# Fitting a minibinder to the FDX-ACB domain of phenylalanine-tRNA ligase

An exposed β-strand poses a mixed chemical problem. Its backbone needs hydrogen-bond partners at the right spacing, while its side chains put greasy and charged groups right next to one another. A binder has to suit all of these at once.

Here the strand belonged to the FDX-ACB domain of the phenylalanine-tRNA ligase beta subunit from Lactobacillus acidophilus, and its partner was an 86-residue minibinder. All structures and outcomes below were computed, not measured.

Target sequence: PKFPAIERDLSLLVDKEITNQEVENVIKSNAGKYLVDLKVIDVYEGSHIAIGKKSFAYNLTFLNRKDTLTDKVVNNAMDKIIAGLENDLDIKVR

Starting design: MNNEDEVVVKLKDKKGKERAANVHDEDGNPLESDGKDEEILKQAEKAIKLLVKENGLDYKDLEIEVTSKNEELKEKIKKIFERLKQ

Target residues are always labelled as such, and all others belong to the binder. In the starting model, the binder's second strand lay along the target, with A20 forming backbone hydrogen bonds to target V40 and D42, and K17 a salt bridge to target E24. The following loop reached target Y44, S47 and H48. From the first helix, L50 and L51 covered target V43, E54 paired with target K54, and N55 hydrogen-bonded to target N20.

A script chose the mutations for each round and applied them to the baseline, the best design so far.

## Round 1: R19Y+H24R

R19Y+H24R was favored by the calculation and became the baseline. In the loop, arginine replaced histidine's hydrogen bond to target D42 with a salt bridge, still resting against target Y44. On the strand, Y19 lay against target V40 as arginine had, while neighboring E18 gained a salt bridge to target K39 and a backbone hydrogen bond to target V40. Better charge matching or longer strand pairing could explain the gain.

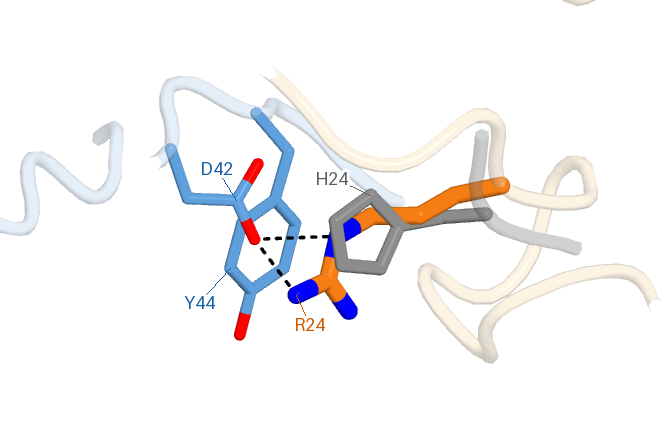
H24R beside target D42 and Y44, with the old side chain gray, the new one orange and target residues blue. Here and below, any dashes link polar atoms that lie close in one sampled model; only those that persist from model to model count as bonds in the text.

## Round 2: N22F+E71P

N22F+E71P was computed to be favorable, and both mutations were carried forward. Strand position 22 kept its backbone hydrogen bond to target D42, and the new ring added packing against that residue. Position 71, in the second helix, had no lasting contact with the target before or after, so any contribution from proline was presumably indirect.

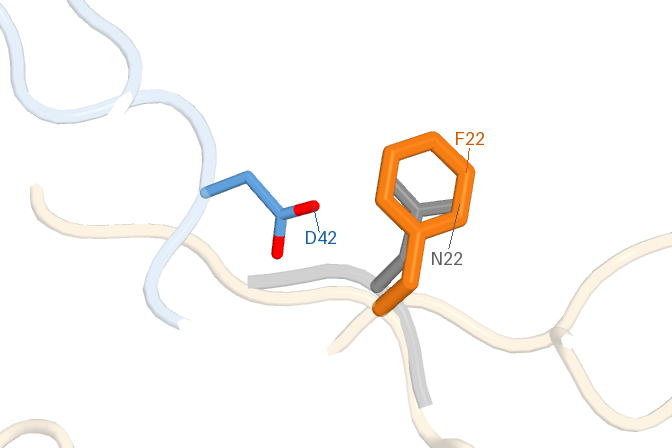
N22F next to target D42.

## Round 3: E18D+E26R

The calculation disfavored E18D+E26R, leaving the baseline unchanged. Aspartate, one carbon shorter than glutamate, preserved the strand pairing with target V40 but lost the salt bridge to target K39. In the loop, R26 gave up the backbone hydrogen bond that E26 had made to target S47. Either loss could have mattered.

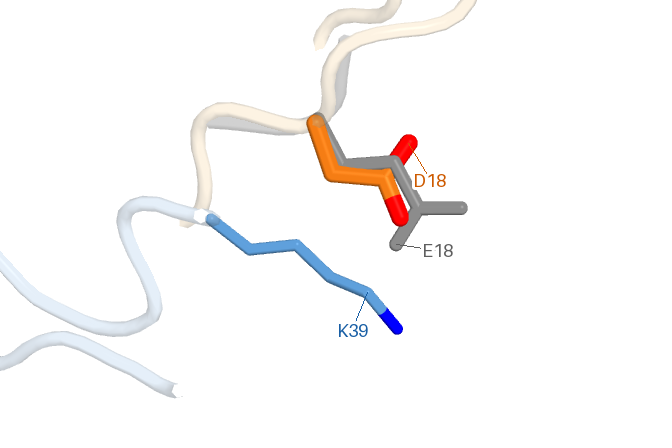
E18D next to target K39.

## Round 4: A21I+L51P

A21I+L51P was computed to be strongly unfavorable and was dropped. A21 had only grazed target I41, D42 and V43, while L51 had rested on target V43. The variant could not be placed reliably on the target, so there were no new contacts to interpret. Proline may have disrupted the first helix, or isoleucine may have crowded the strand.

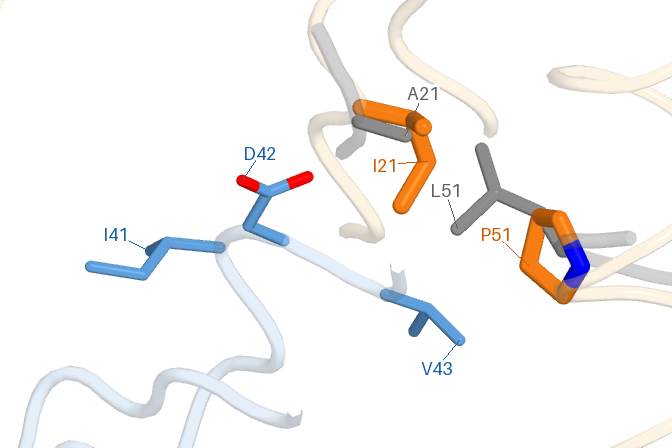
A21I+L51P with target I41, D42 and V43.

## Round 5: F22N+E26H

F22N+E26H was disfavored by the calculation and set aside. Restoring asparagine kept the backbone hydrogen bond to target D42 but removed the ring's packing. H26 merely brushed target G46 and S47, without the earlier hydrogen bond. Strand and loop both lost contact, and this round could not separate their effects.

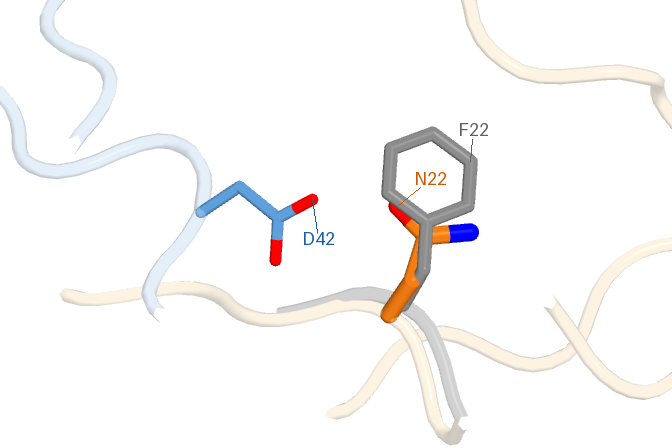
F22N beside target D42.

## Round 6: G28F+E54H

The calculation strongly disfavored G28F+E54H, and the baseline stood. E54 had formed a salt bridge with target K54 and leaned on target V43 and F56, while G28 had lightly touched target Y44. No trustworthy arrangement emerged for the variant. Histidine cannot supply glutamate's negative charge, and phenylalanine restricts a loop more than glycine does, so both were plausible causes.

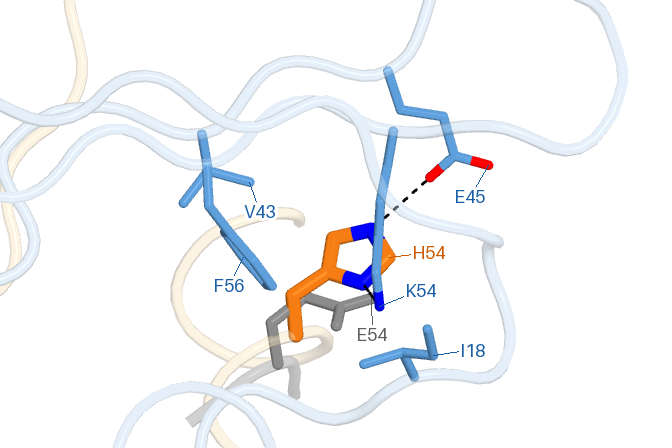
E54H among target I18, V43, E45, K54 and F56.

## Round 7: D27H+N55S

D27H+N55S was computed to be strongly favorable and became the baseline. Where D27 had only skimmed the target loop, H27 made a backbone hydrogen bond to target H48.

In the helix, the smaller S55 let go of target N20. E54 took over, hydrogen-bonding to and packing against that residue while giving up its packing on target V43 and K54. Shortening one side chain may thus have let its neighbor settle better, although neither mutation was tested alone.

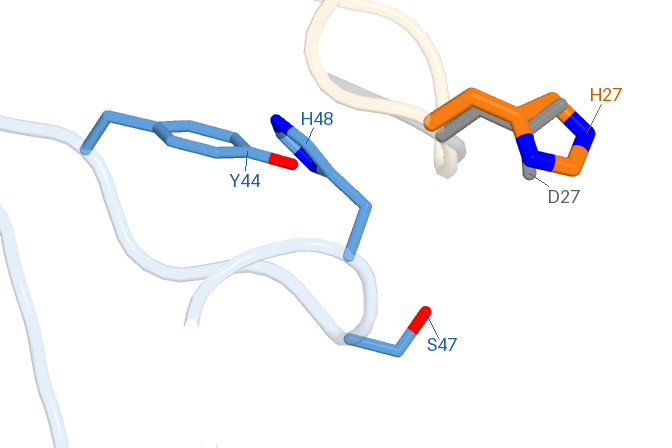
D27H with target Y44, S47 and H48.

## Round 8: K17F+E18N

K17F+E18N was strongly disfavored by the calculation and discarded. K17 had made a salt bridge to target E24 and a hydrogen bond to the backbone of target L38, neither of which a phenyl ring can provide. N18 stayed paired with target V40 but no longer lay against target K39. Farther off, E54 lost its hold on target N20. A new backbone bond between A20 and target V43 apparently did not compensate.

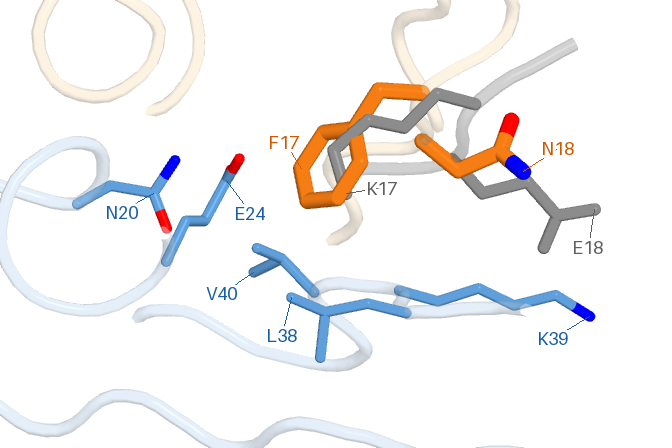
K17F+E18N with target N20, E24, L38, K39 and V40.

## Round 9: A20T+L51I

A20T+L51I was computed to be highly unfavorable and was not kept. T20 still touched target I41, but its backbone pairing shifted from target V40 and D42 to target V40 and V43. I51 lost leucine's contact with target V43. Both new side chains branch right beside the backbone, which may fit poorly where the two proteins approach closely.

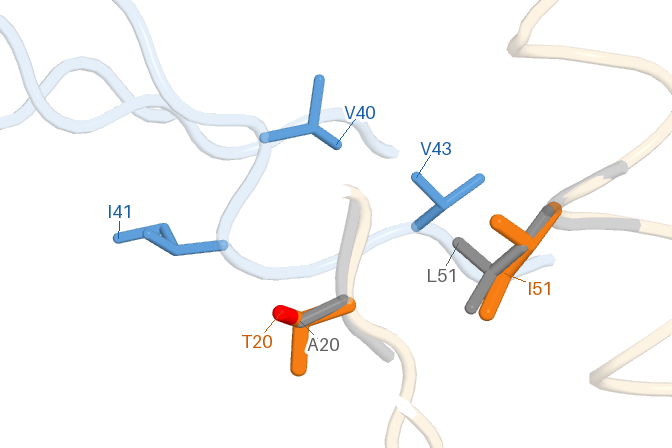
A20T+L51I with target V40, I41 and V43.

## Round 10: F22Y+E26L

The calculation heavily disfavored F22Y+E26L, so the baseline remained. The variant had no dependable placement on the target. Tyrosine added just a hydroxyl to the ring beside target D42, and E26 by now only grazed target Y44 and S47. Those contacts did not explain so large a setback.

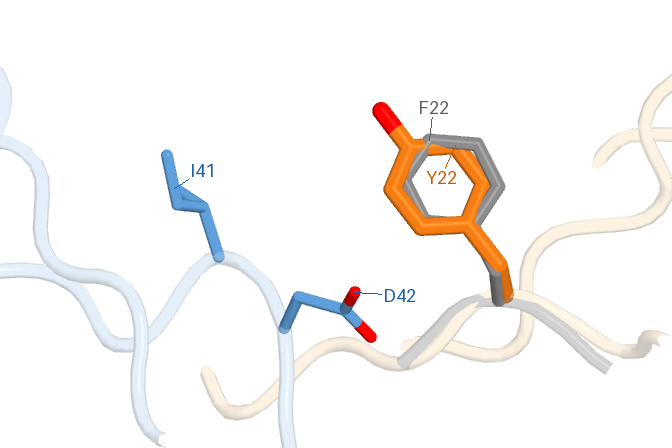
F22Y near target I41 and D42, with the variant laid onto the earlier design's pose.

## Round 11: F22Y+E54D

F22Y+E54D was computed to be unfavorable and was dropped. Y22 reproduced phenylalanine's contacts with target D42. D54 retained the salt bridge to target K54 and made backbone bonds to target N20 and Q21, but no longer packed against target N20 or F56. The binder also gained hydrogen bonds to target S47 and N20 elsewhere. Glutamate's longer reach may have been worth more than these additions.

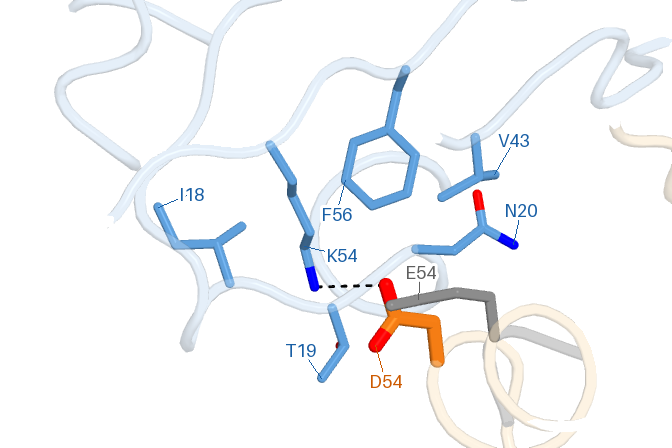
E54D among target I18, T19, N20, V43, K54 and F56.

## Round 12: R24H+H27D

R24H+H27D was computed to be roughly neutral, and the baseline was retained. H24 exchanged the salt bridge to target D42 for a hydrogen bond, D27 hydrogen-bonded to target H48, and E26 gained a backbone bond to target Y44.

Both mutations restored starting residues at little cost. This hinted that their earlier companions, R19Y and N55S, had contributed to the gains of rounds 1 and 7.

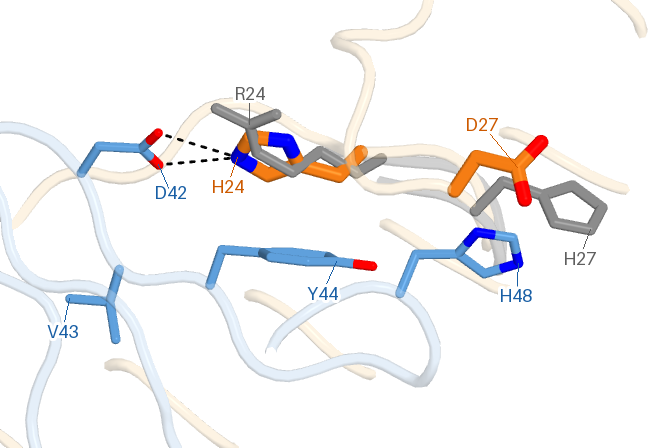
R24H+H27D with target D42, V43, Y44 and H48.

## Round 13: F22R+L50V

The calculation was essentially indifferent to F22R+L50V, which was not adopted. R22 added a salt bridge to target D42, and H27 gained a hydrogen bond to target S47. In the helix, the shorter V50 still reached target V43 but not target Y44 or E45. The gains may have offset the loss, or neither may have mattered much.

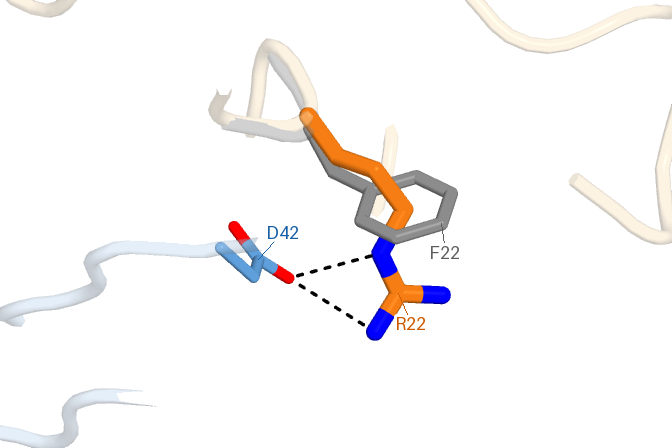
F22R beside target D42.

## Round 14: F22D+R24K

F22D+R24K came out about even in the calculation, leaving the baseline in place. K24 did arginine's job, pairing with target D42 and lying against target Y44. D22 lost the ring's packing and brought a negative charge close to target D42, yet kept its backbone hydrogen bond. That bond, available to almost any residue, may have been the main contribution of position 22.

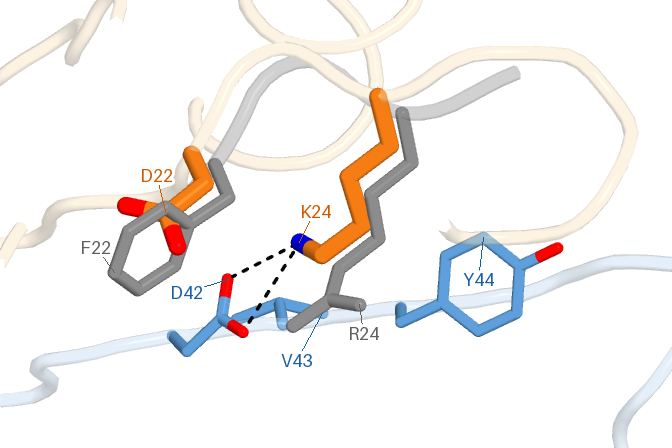
F22D+R24K with target D42, V43 and Y44.

## Round 15: F22N+E63K

F22N+E63K was computed to make little difference and was not carried forward. N22 again kept the backbone bond to target D42 without the packing, and position 63, on the third strand, made no persistent target contact with either charge. This pointed toward E26H as the liability in round 5, although the baseline had changed since then.

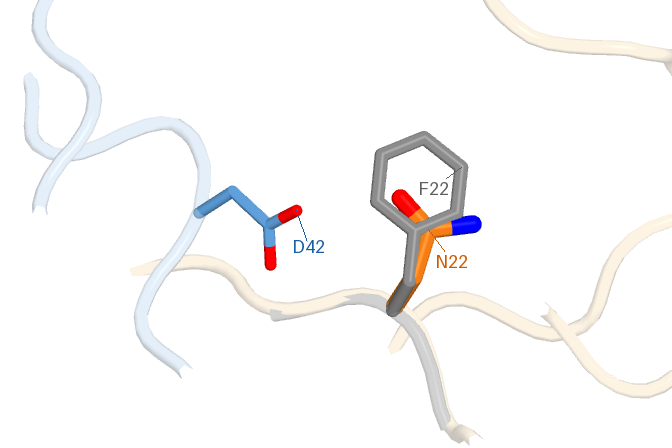
F22N next to target D42.

## Round 16: G28Q+L50I

G28Q+L50I was strongly disfavored by the calculation and rejected. The binder sat differently on the target. G28 had made a backbone hydrogen bond to target Y44, whereas Q28 only brushed target V36. Position 50 moved from target V43, Y44 and E45 to target V40, I41 and D42. Both replacements of G28 had now accompanied large setbacks, suggesting that the loop needed glycine, though neither was isolated.

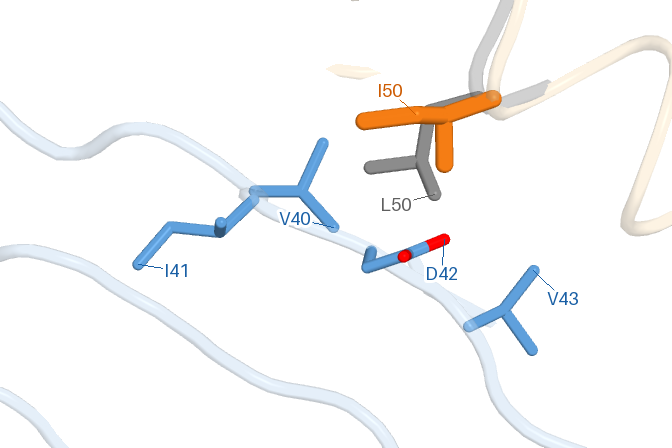
L50I with target V40, I41, D42 and V43, with the old binder laid onto the new pose.

## Round 17: F22K+L51Y

F22K+L51Y was computed to be very unfavorable, and the baseline held. K22 kept only the backbone bond to target D42. Y51 still touched target V43, but nearby E54 lost its backbone hydrogen bond and packing with target N20. Since position 22 had tolerated varied side chains, the likelier cause was the bulky tyrosine nudging the helix.

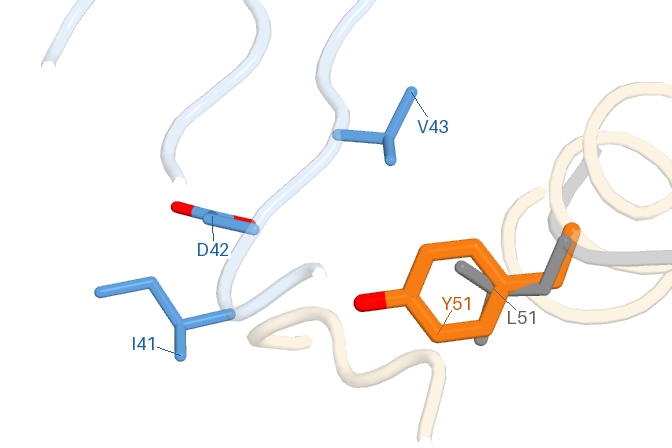
L51Y with target I41, D42 and V43.

## Round 18: A20K+R24V

The calculation strongly disfavored A20K+R24V, and it was discarded. No credible binding position was found. A20 had sat against target I41 in the middle of the strand pairing, where a long, charged lysine might not fit. Valine at 24, unlike histidine, arginine or lysine, could offer target D42 no polar side-chain partner.

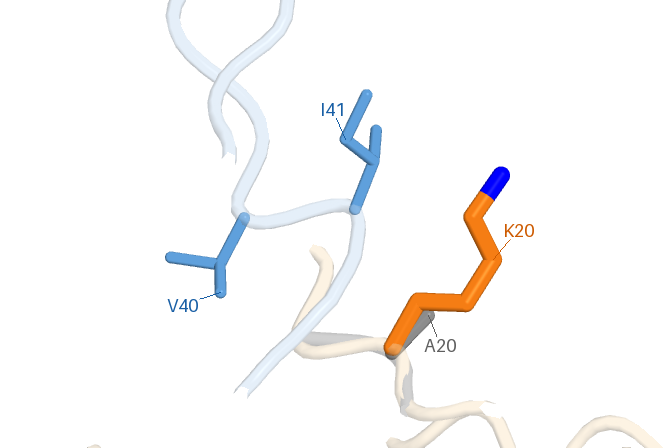
A20K near target V40 and I41, with the variant laid onto the earlier design's pose.

## Round 19: K17W+E18D

K17W+E18D was computed to be strongly unfavorable and was not kept. W17 lay against target K28 and L38, but lost lysine's salt bridge to target E24 and hydrogen bond to target L38. D18 preserved the baseline's contacts with target K39 and V40. As in round 8, A20 gained a backbone bond to target V43, and an aromatic ring appeared to be a poor substitute for lysine's charged tip.

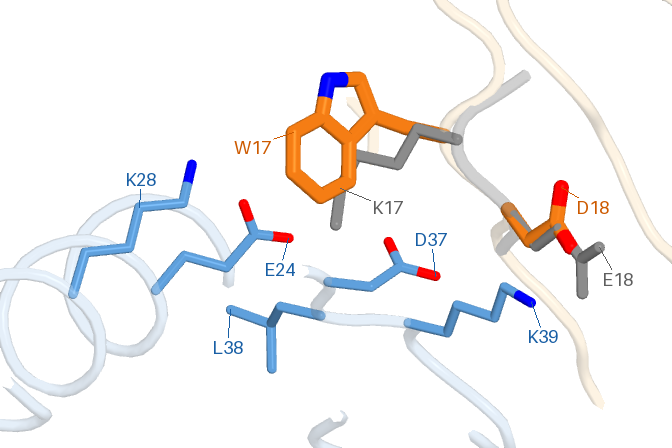
K17W+E18D with target E24, K28, D37, L38 and K39.

## The resulting design

The best design was the baseline set in round 7, carrying R19Y+N22F+H24R+D27H+N55S+E71P. The calculation strongly favored it over the start and predicted its interface with confidence.

Final sequence: MNNEDEVVVKLKDKKGKEYAAFVRDEHGNPLESDGKDEEILKQAEKAIKLLVKESGLDYKDLEIEVTSKNPELKEKIKKIFERLKQ

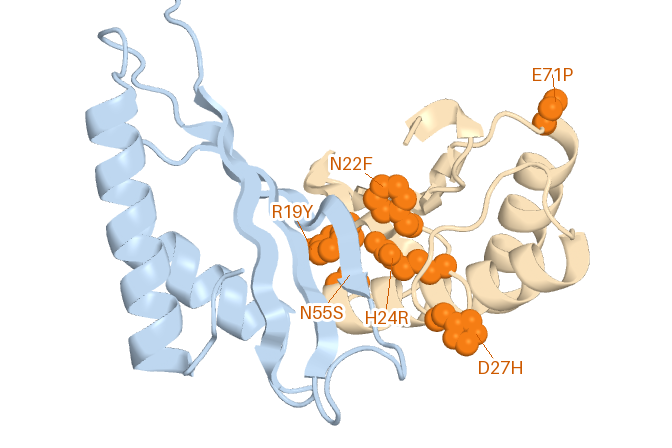
The whole final complex, with the target pale blue, the binder pale orange and side chains that differ from the start as orange spheres.

## What this target wants from a binder

Because mutations came in pairs, the preferences of individual positions are inferences. The predictions favor a strand whose backbone bonds to target V40 and D42 through positions 18, 20 and 22. They favor lysine at 17 for target E24, glutamate at 18 beside target K39, tyrosine at 19 over target V40, and small alanines at 20 and 21. Position 22 appears permissive, with aromatic, polar and charged residues all occurring in comparable designs.

In the loop, the predictions favor a hydrogen-bond donor or positive charge at 24 for target D42, glutamate at 26, a polar partner for target H48 at 27, and glycine at 28. In the helix, they favor leucines at 50 and 51 over target V43, though valine at 50 was tolerated alongside F22R. Glutamate at 54 reaches target N20, K54 and F56, with a small serine at 55 apparently leaving it room.

The changes to avoid, on these predictions, are aromatic rings at 17, extra bulk at 20, 21 or 28, and proline, isoleucine or tyrosine at 51. At this site, added contacts are no guarantee of better predicted binding when they come at the expense of existing charge pairs or helix packing.